# Shaping a minibinder against endoribonuclease YbeY

A glutamate sits on a strand of endoribonuclease YbeY from Aerophobetes bacterium, its charge set among aromatic and aliphatic neighbours. The surface around it is the target of a 69-residue minibinder. All structures and binding effects described here are inferred by computation, not observed.

Target sequence: MARSILSGRHRHLGDLNGSGGENSRDSCPGKLMALIAVTNLQKRRIDRKWLKRIAGSVLELEPGGKEKEIDVVLVDSERMKELNEKYRGRTAITDVLAFPLGDDLTPTKNLLGEVVVCVEKADEQARERKHSMKEELALLLVHGILHLLDYGDEKTRERKIMQEREREILESLGMRGNIV

Starting binder: MRRYYIDLLIATLIKERGMPRDEVAERVSRLFPDFEGIPEAVEEIAANPKGLEGFHPPRIVRKLARELQ

A model of the two together, with the target as the first chain:
């Protein structure tokens, strides 16, 4: 079982005073949209252009993310369970997996890796947490991308740093930071 | 973790390129000499049609496949 649900999202230790309402962040250039690919492999309709904008904005905001490429894959619960079992050794359905590409698999440093999101699990969590599906997908995508950028959440200090960054990013995108 | 991409690369070479299994094993093993079990993974993936069902290689895997000559 992946521990991302228990370790990352259930520790809303404080309110964020992000810079919500910042108008200078109103769009993502078309060049960044070309760096992000979103593939939907499950039945529910998902606004892929919007997810590309979220991902591109995260990469633009992070120091290590400029000019980087990522793939985002949307899967159902059956596929996520298979991936989690085979590549993480867990028997549960998890909400997001991040697969860093690593230096030994790329001739360039432009390719960060892939984020896999379980849409069904995101829907369940959105209902449990009483926020929208779009908010949940954005949170999971931000979480996965930060892992590709070498943020960790196993140690308490690392987890707090990552959660604070998640809040800041979501607020800069016009969303509530308290969904972290 | 890197195994995820190796498995997807194997599947891509078999399904989309039609590469013979022994050639896939040789090329992928040469590219990743530190990874054990690549010939076995090639046979396992080739023999499991459901594992290839609905397969869609990500861009990163397509780039890797193109770089194997």
């Amino acid at each position: 079982m992946a521990r991302s649900i228990l370790s990352g999202r259930h520790r809303h230790l404080g309110d964020l005073n992000g810079s919500g309402g910042e108008n200078s962040r109103d769009s993502c250039p078309g060049k960044l949209m070309a760096l992000i690919a979103v593939t939907n492999l499950q039945k529910r309709r998902i606004d892929r252009k919007w997810l590309k904008r979220i991902a591109g904005s995260v990469l633009e905001l992070e120091p290590g993310g400029k000019e980087k490429e990522i793939d985002v894959v949307l899967v159902d619960s059956e596929r996520m369970k298979e991936l989690n079992e085979k590549y993480r050794g867990r028997t549960a359905i998890t909400d997001v997996l991040a697969f860093p590409l690593g230096d030994d698999l790329t001739p360039t440093k432009n390719l960060l890796g892939e984020v896999v999101v379980c849409v069904e699990k995101a829907d369940e969590q959105a209902r449990e947490r009483k926020h929208s599906m779009k908010e949940e997908l954005a949170l999971l995508l931000v979480h996965g991308i930060l892992h590709l950028l070498d943020y960790g959440d196993e140690k308490t200090r690392e987890r707090k740093i990552m959660q604070e960054r998640e809040r800041e990013i979501l607020e800069s995108l016009g969303m509530r930071g308290n969904i972290v | 973790m890197r195994r995820y991409y190796i498995d997807l690369l194997i599947a891509t070479l078999i399904k989309e390129r039609g590469m013979p299994r022994d050639e896939v094993a040789e090329r992928v093993s040469r590219l990743f000499p530190d990874f054990e079990g690549i010939p076995e993974a090639v046979e396992e993936i080739a023999a499991n049609p459901k594992g290839l069902e609905g397969f869609h290689p990500p861009r990163i895997v397509r780039k890797l496949a193109r770089e194997l000559q």

Each design mutates the template, meaning the best binder so far, and is compared with it.

## 1. R2P, G51S and P58T

Binder Arg2, in helix 1, forms a salt bridge with target Asp104 and touches Leu105. In the binder's loops, Gly51 has no stable contact, while Pro58 rests against target Asp71 and Glu114. Model output for these mutations indicates improved binding, and all three enter the template.

Pro2 retains only the Leu105 contact, and Ser51 remains unengaged. Thr58 hydrogen-bonds to both acidic residues, and the backbone of binder Gly54 now bonds to target Arg79. A hydroxyl between carboxylates plausibly helps, although its contribution is not isolated.

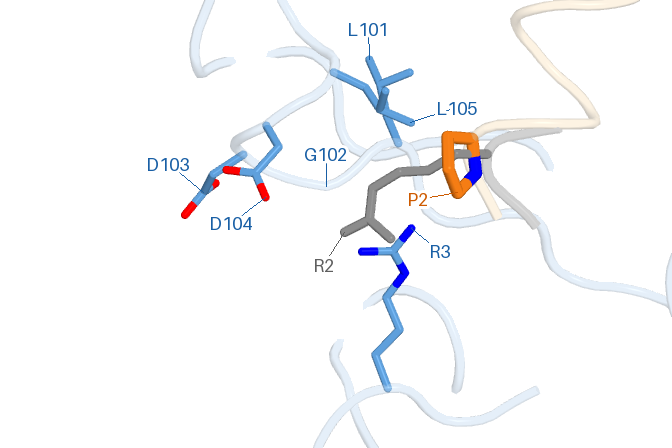
R2P near target Asp104 and Leu105, with the old side chain gray, the new one orange and target residues blue. In every panel, a dashed line is a polar contact in that particular model; the discussion ignores those that don't recur across predictions.

## 2. Y5N and R59F

Binder Tyr5, in helix 1, lies against target Phe99, Leu101 and Glu114, with hydrogen bonds to the target backbone. Arg59, in helix 4, bonds to the backbone of target Ala34 and Leu35 and pairs with Glu69. The model suggests that the mutations lower affinity, so the template stands.

The binder shifts. Asn5 loses the Glu114 contacts, and Phe59 lacks the arginine's side-chain bonds. Either loss could contribute.

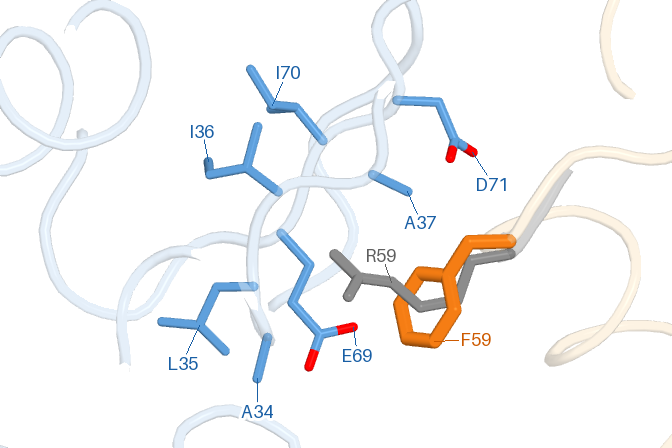
R59F beside target Ala34, Leu35, Ala37, Glu69 and Asp71.

## 3. L64I

Binder Leu64, in helix 4, touches target Pro107. Binding under L64I is predicted to be essentially preserved, and the template keeps leucine.

Ile64 meets target Leu101 instead, while binder Ile60 loses that partner. Exchanging one nonpolar contact for another appears to be an even trade.

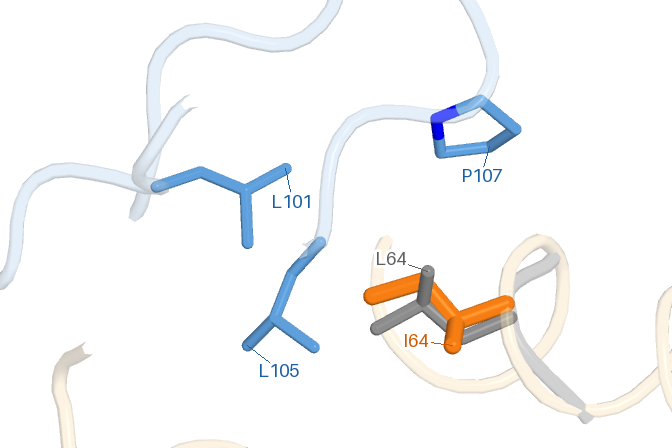
L64I among target Leu101, Leu105 and Pro107.

## 4. F32H and L64Q

Binder Phe32, in a loop, contacts target Leu105, and Leu64 contacts target Pro107. The computed result is impaired binding, and neither mutation is retained.

His32 and Gln64 only graze Leu105. Both place polar groups by a nonpolar stretch of target, a likely mismatch, though their effects cannot be separated.

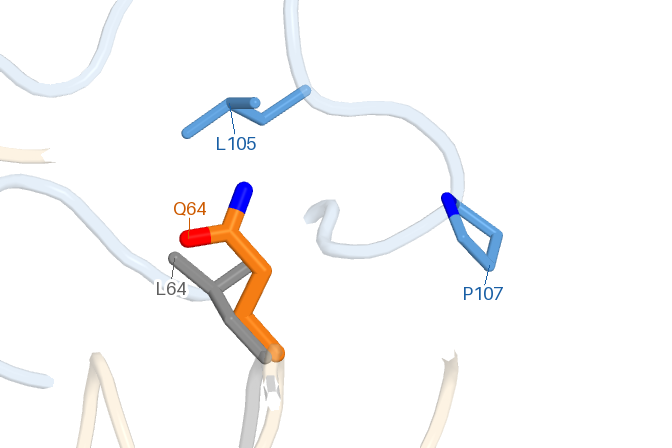
L64Q near target Leu105 and Pro107.

## 5. R59Q

Besides its side-chain bonds, binder Arg59 lies along target Leu35, Ile36 and Ala37, and its backbone bonds to Asp71. The model suggests that glutamine leaves affinity about where it was, and the template is unchanged.

Gln59 keeps the bonds to Leu35 and Asp71 but forgoes the salt bridge with Glu69, which therefore seems dispensable.

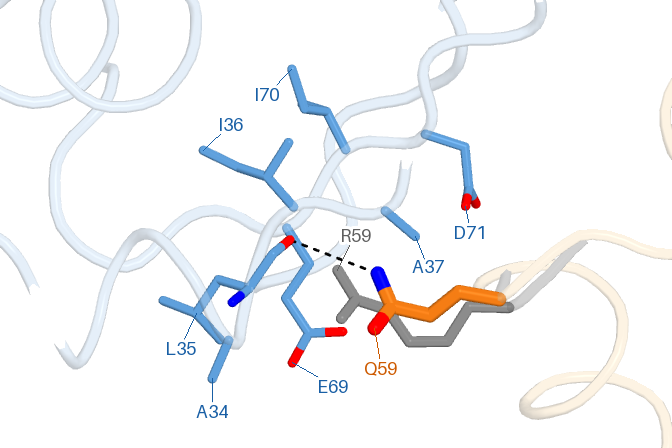
R59Q beside target Ala34, Leu35, Ala37, Glu69 and Asp71.

## 6. Y5F and K63R

Binder Tyr5 hydrogen-bonds to the backbone of target Phe99 and Glu114, while Lys63, in helix 4, pairs with target Glu69. Binding is predicted to be roughly maintained, and the mutations are not adopted.

The binder shifts, and Phe5 lacks the hydrogen bonds but retains the ring contacts, adding target Gly113. Arg63 keeps the salt bridge and reaches target Leu111. The ring may matter more than the hydroxyl at position 5, unless Arg63 offsets a loss.

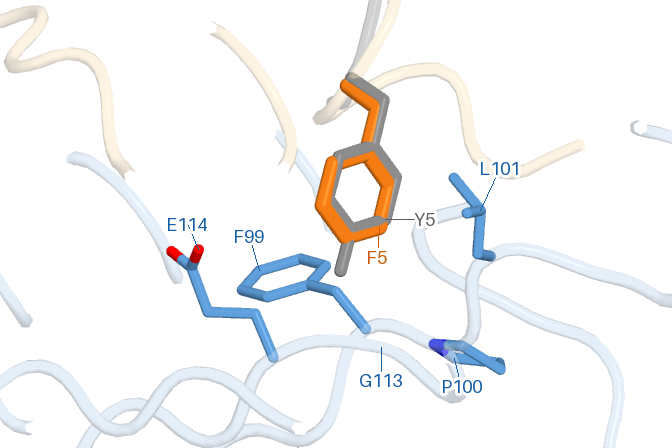
Y5F among target Phe99, Leu101, Gly113 and Glu114.

## 7. Y4K, D7Y and R59Q

In helix 1, binder Tyr4 touches target Leu83, Tyr87 and Phe99 and hydrogen-bonds to Glu114. Binder Asp7 pairs with target Lys86 and bonds to Tyr87, while Arg59 pairs with target Glu69. Model output indicates severely impaired binding, and the design is discarded.

No reliable binding arrangement emerges, so new contacts cannot be described. Since R59Q alone is tolerated, suspicion falls on removing the Tyr4 ring, the Asp7 charge, or both.

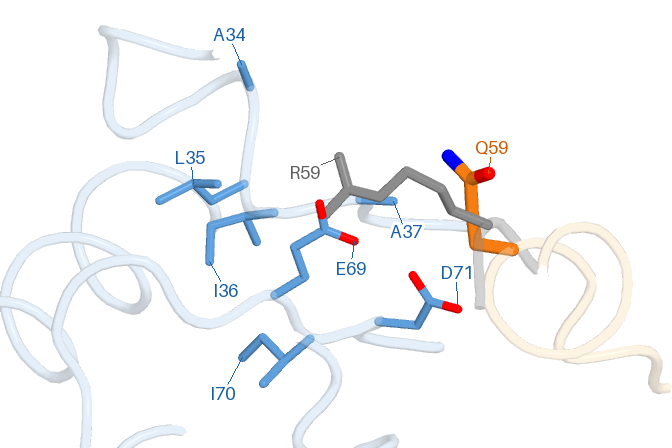
R59Q with target Ala34, Leu35, Glu69 and Asp71.

## 8. Y5T and I60Y

Binder Tyr5 spans target Phe99, Leu101 and Glu114. Ile60, in helix 4, fits against target Asp71, Leu101, Leu111 and Gly113, its backbone bonded to Asp71. The model suggests much lower affinity, and the template stands.

Thr5 touches only Leu101, and Tyr60 only Leu101 and Leu111. The binder moves, and positions 59 and 60 both lose their backbone bonds to Asp71. Threonine may be too small, tyrosine too bulky, or both.

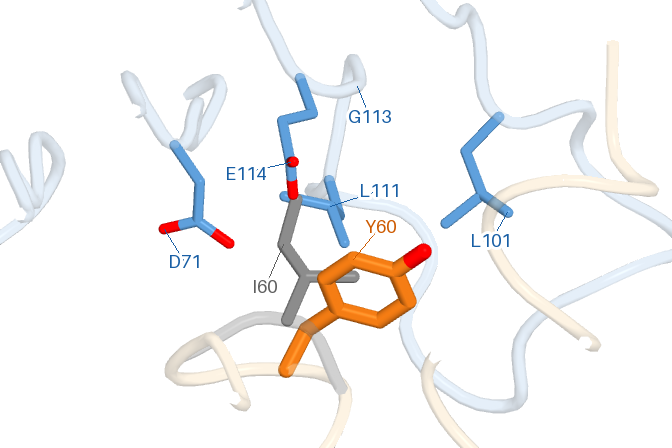
I60Y among target Asp71, Leu101, Leu111 and Gly113.

## 9. R3Y and L64Q

Binder Arg3, in helix 1, only brushes target Tyr87, and Leu64 touches target Pro107. Predicted binding is greatly impaired, so both mutations are dropped.

The new side chains keep much the same contacts, which do not explain the result. Elsewhere, however, the binder shifts, separating its Tyr5 from target Phe99 and its Pro2 from target Leu105.

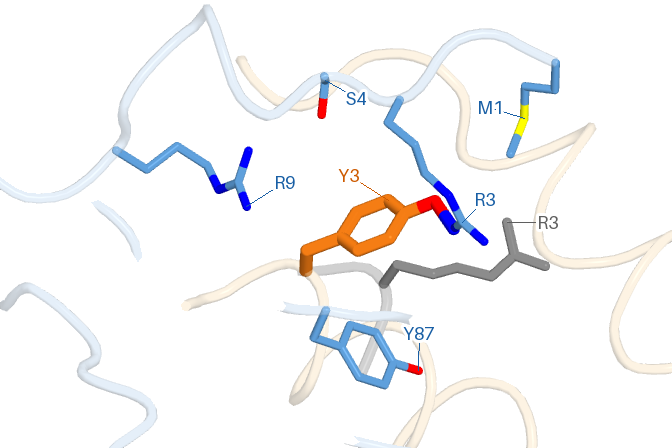
R3Y with target Met1, Arg3, Ser4, Arg9 and Tyr87.

## 10. R59S

Binder Arg59 extends to target Ala34, Leu35 and Glu69. Model output for serine shows essentially unaltered binding, and arginine stays in the template.

Ser59 retains only the backbone bond to target Asp71. Together with R59Q, this suggests that the long side chain contributes little despite its many contacts.

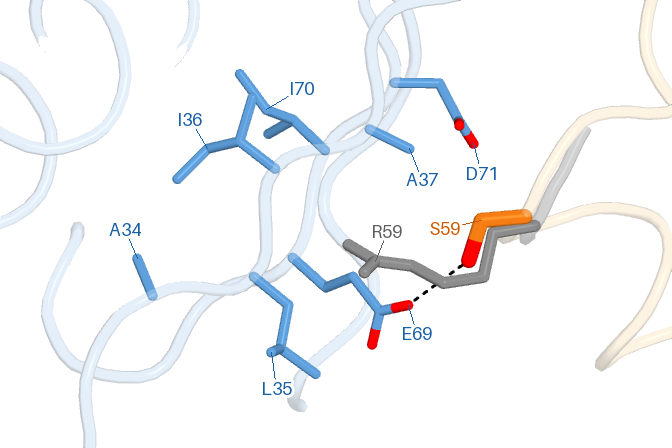
R59S beside target Ala34, Leu35, Glu69 and Asp71.

## 11. H56P

Binder His56, in the loop before helix 4, touches target Leu41 and Val73. The model suggests that proline raises affinity, and H56P joins the template.

Pro56 keeps Leu41, while binder Phe55 now meets both Leu41 and Val73. The backbone bond to target Arg79 passes from binder Gly54 to Glu53. Proline restricts backbone rotation and may hold the loop in a shape that presents Phe55 to these nonpolar residues.

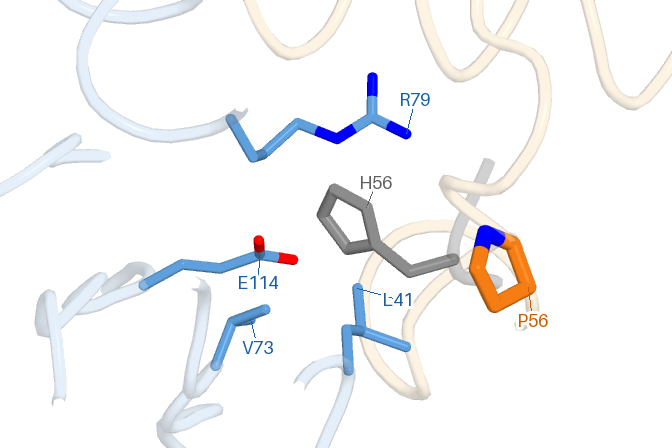
H56P near target Leu41, Val73 and Arg79.

## 12. E53Q and E67K

Binder Glu53 bonds through its loop backbone to target Arg79, and Glu67, in helix 4, now pairs with target Lys109. Binding is predicted to be impaired, and the template keeps both glutamates.

Gln53 preserves the backbone bond, whereas Lys67 touches target Pro107 and has no salt bridge. Both mutations remove negative charge near basic target residues, a plausible cost.

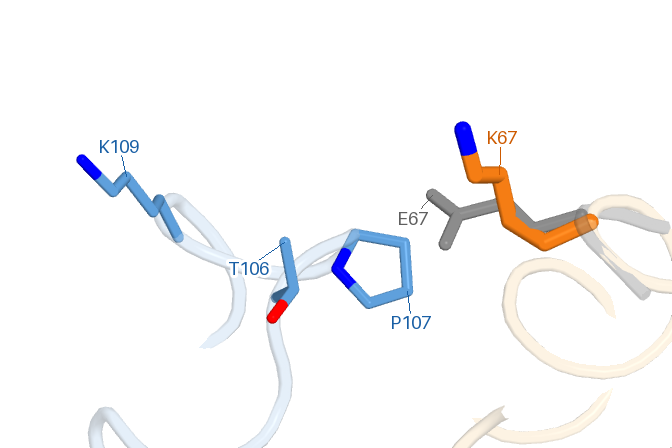
E67K near target Thr106, Pro107 and Lys109.

## 13. D34V

Binder Asp34 occupies a loop and has no persistent target contact. The computed outcome for valine is little change in binding, and it is not carried forward.

Val34 just reaches target Leu105, probably too lightly to bury useful surface.

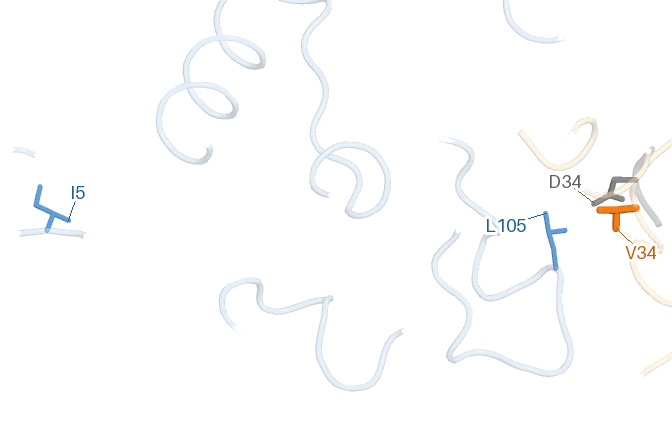
D34V near target Ile5 and Leu105.

## 14. L8R and A47S

Neither binder Leu8, in helix 1, nor Ala47, in helix 3, engages the target steadily. The model suggests higher affinity with these mutations, and both enter the template.

Arg8 forms a salt bridge with target Glu114, while Ser47 remains unengaged. Binder Gly54 regains its bond to target Arg79, though Thr58 loses its bond to target Asp71 and Phe55 leaves target Val73. The new charge pair is the likeliest explanation, but an indirect effect of Ser47 remains possible.

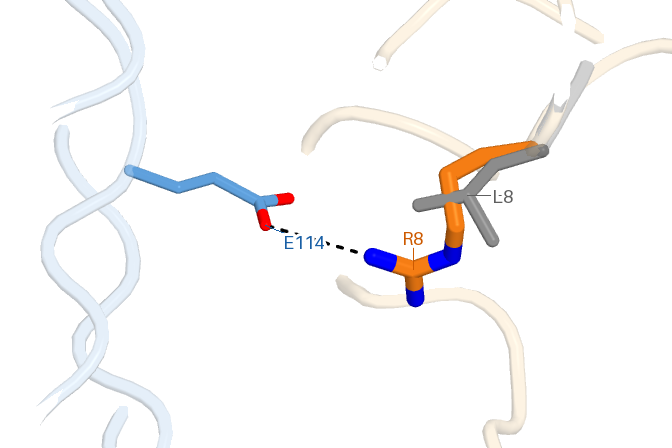
L8R beside target Glu114.

## 15. Y4W, D7N and E67N

Binder Tyr4 contacts target Tyr87, Phe99 and Glu114, Asp7 engages target Lys86 and Tyr87, and Glu67 touches target Pro107. Predicted binding is impaired, so the template is retained.

Trp4 reaches target Leu83 and still bonds to Glu114, and Asn67 still touches Pro107. Asn7 keeps the Tyr87 bond but loses the salt bridge, and the binder loop loses its bonds to target Arg79. These losses may outweigh anything the larger ring offers.

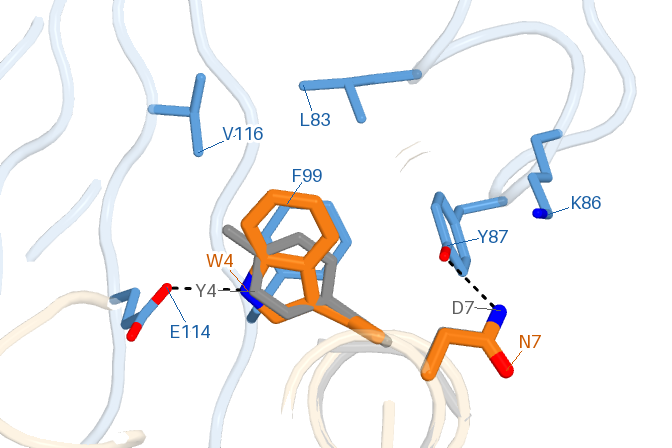
Y4W and D7N near target Leu83, Lys86, Tyr87, Phe99 and Glu114.

## The resulting binder

Design 14 is the best overall, carrying R2P, L8R, A47S, G51S, H56P and P58T. It is predicted to bind far better than the starting binder, with a confidently modelled interface.

Final sequence: MPRYYIDRLIATLIKERGMPRDEVAERVSRLFPDFEGIPEAVEEIASNPKSLEGFPPTRIVRKLARELQ

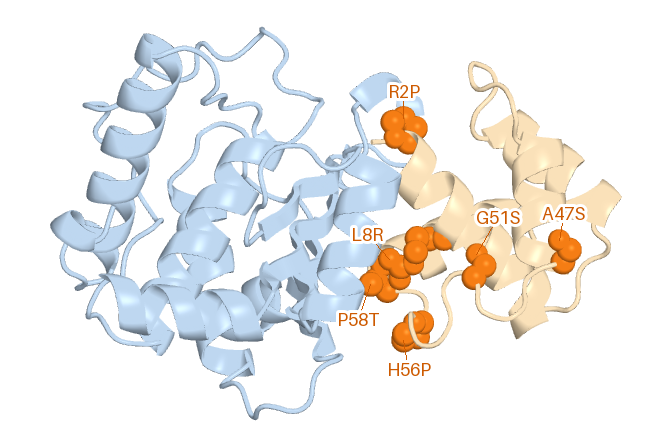
The final complex, with the target pale blue, the binder pale orange and side chains that differ from the start as orange spheres.

## What the target wants from a binder

The predictions favor surrounding target Glu114 with hydrogen-bond donors and positive charge, supplied by binder Tyr4, Thr58 and Arg8. They also favor an aromatic ring at binder position 5 against target Phe99 and Leu101, and Asp7 facing target Lys86. Proline at binder position 56, the only improvement isolated to one mutation, appears to help seat the loop against target Leu41 and Arg79.

In helix 4, the favored arrangement has binder positions 59 and 60 bonded through their backbone to target Asp71, with aliphatic side chains at 60 and 64. Position 59 tolerates glutamine or serine. Binder Phe32 supplies a nonpolar partner for target Leu105.

Although tested only in combinations, the changes to avoid are lysine at binder position 4, small polar residues at 5, tyrosine at 3 or 60, polar replacements at 32 or 64, and loss of negative charge at 7, 53 or 67.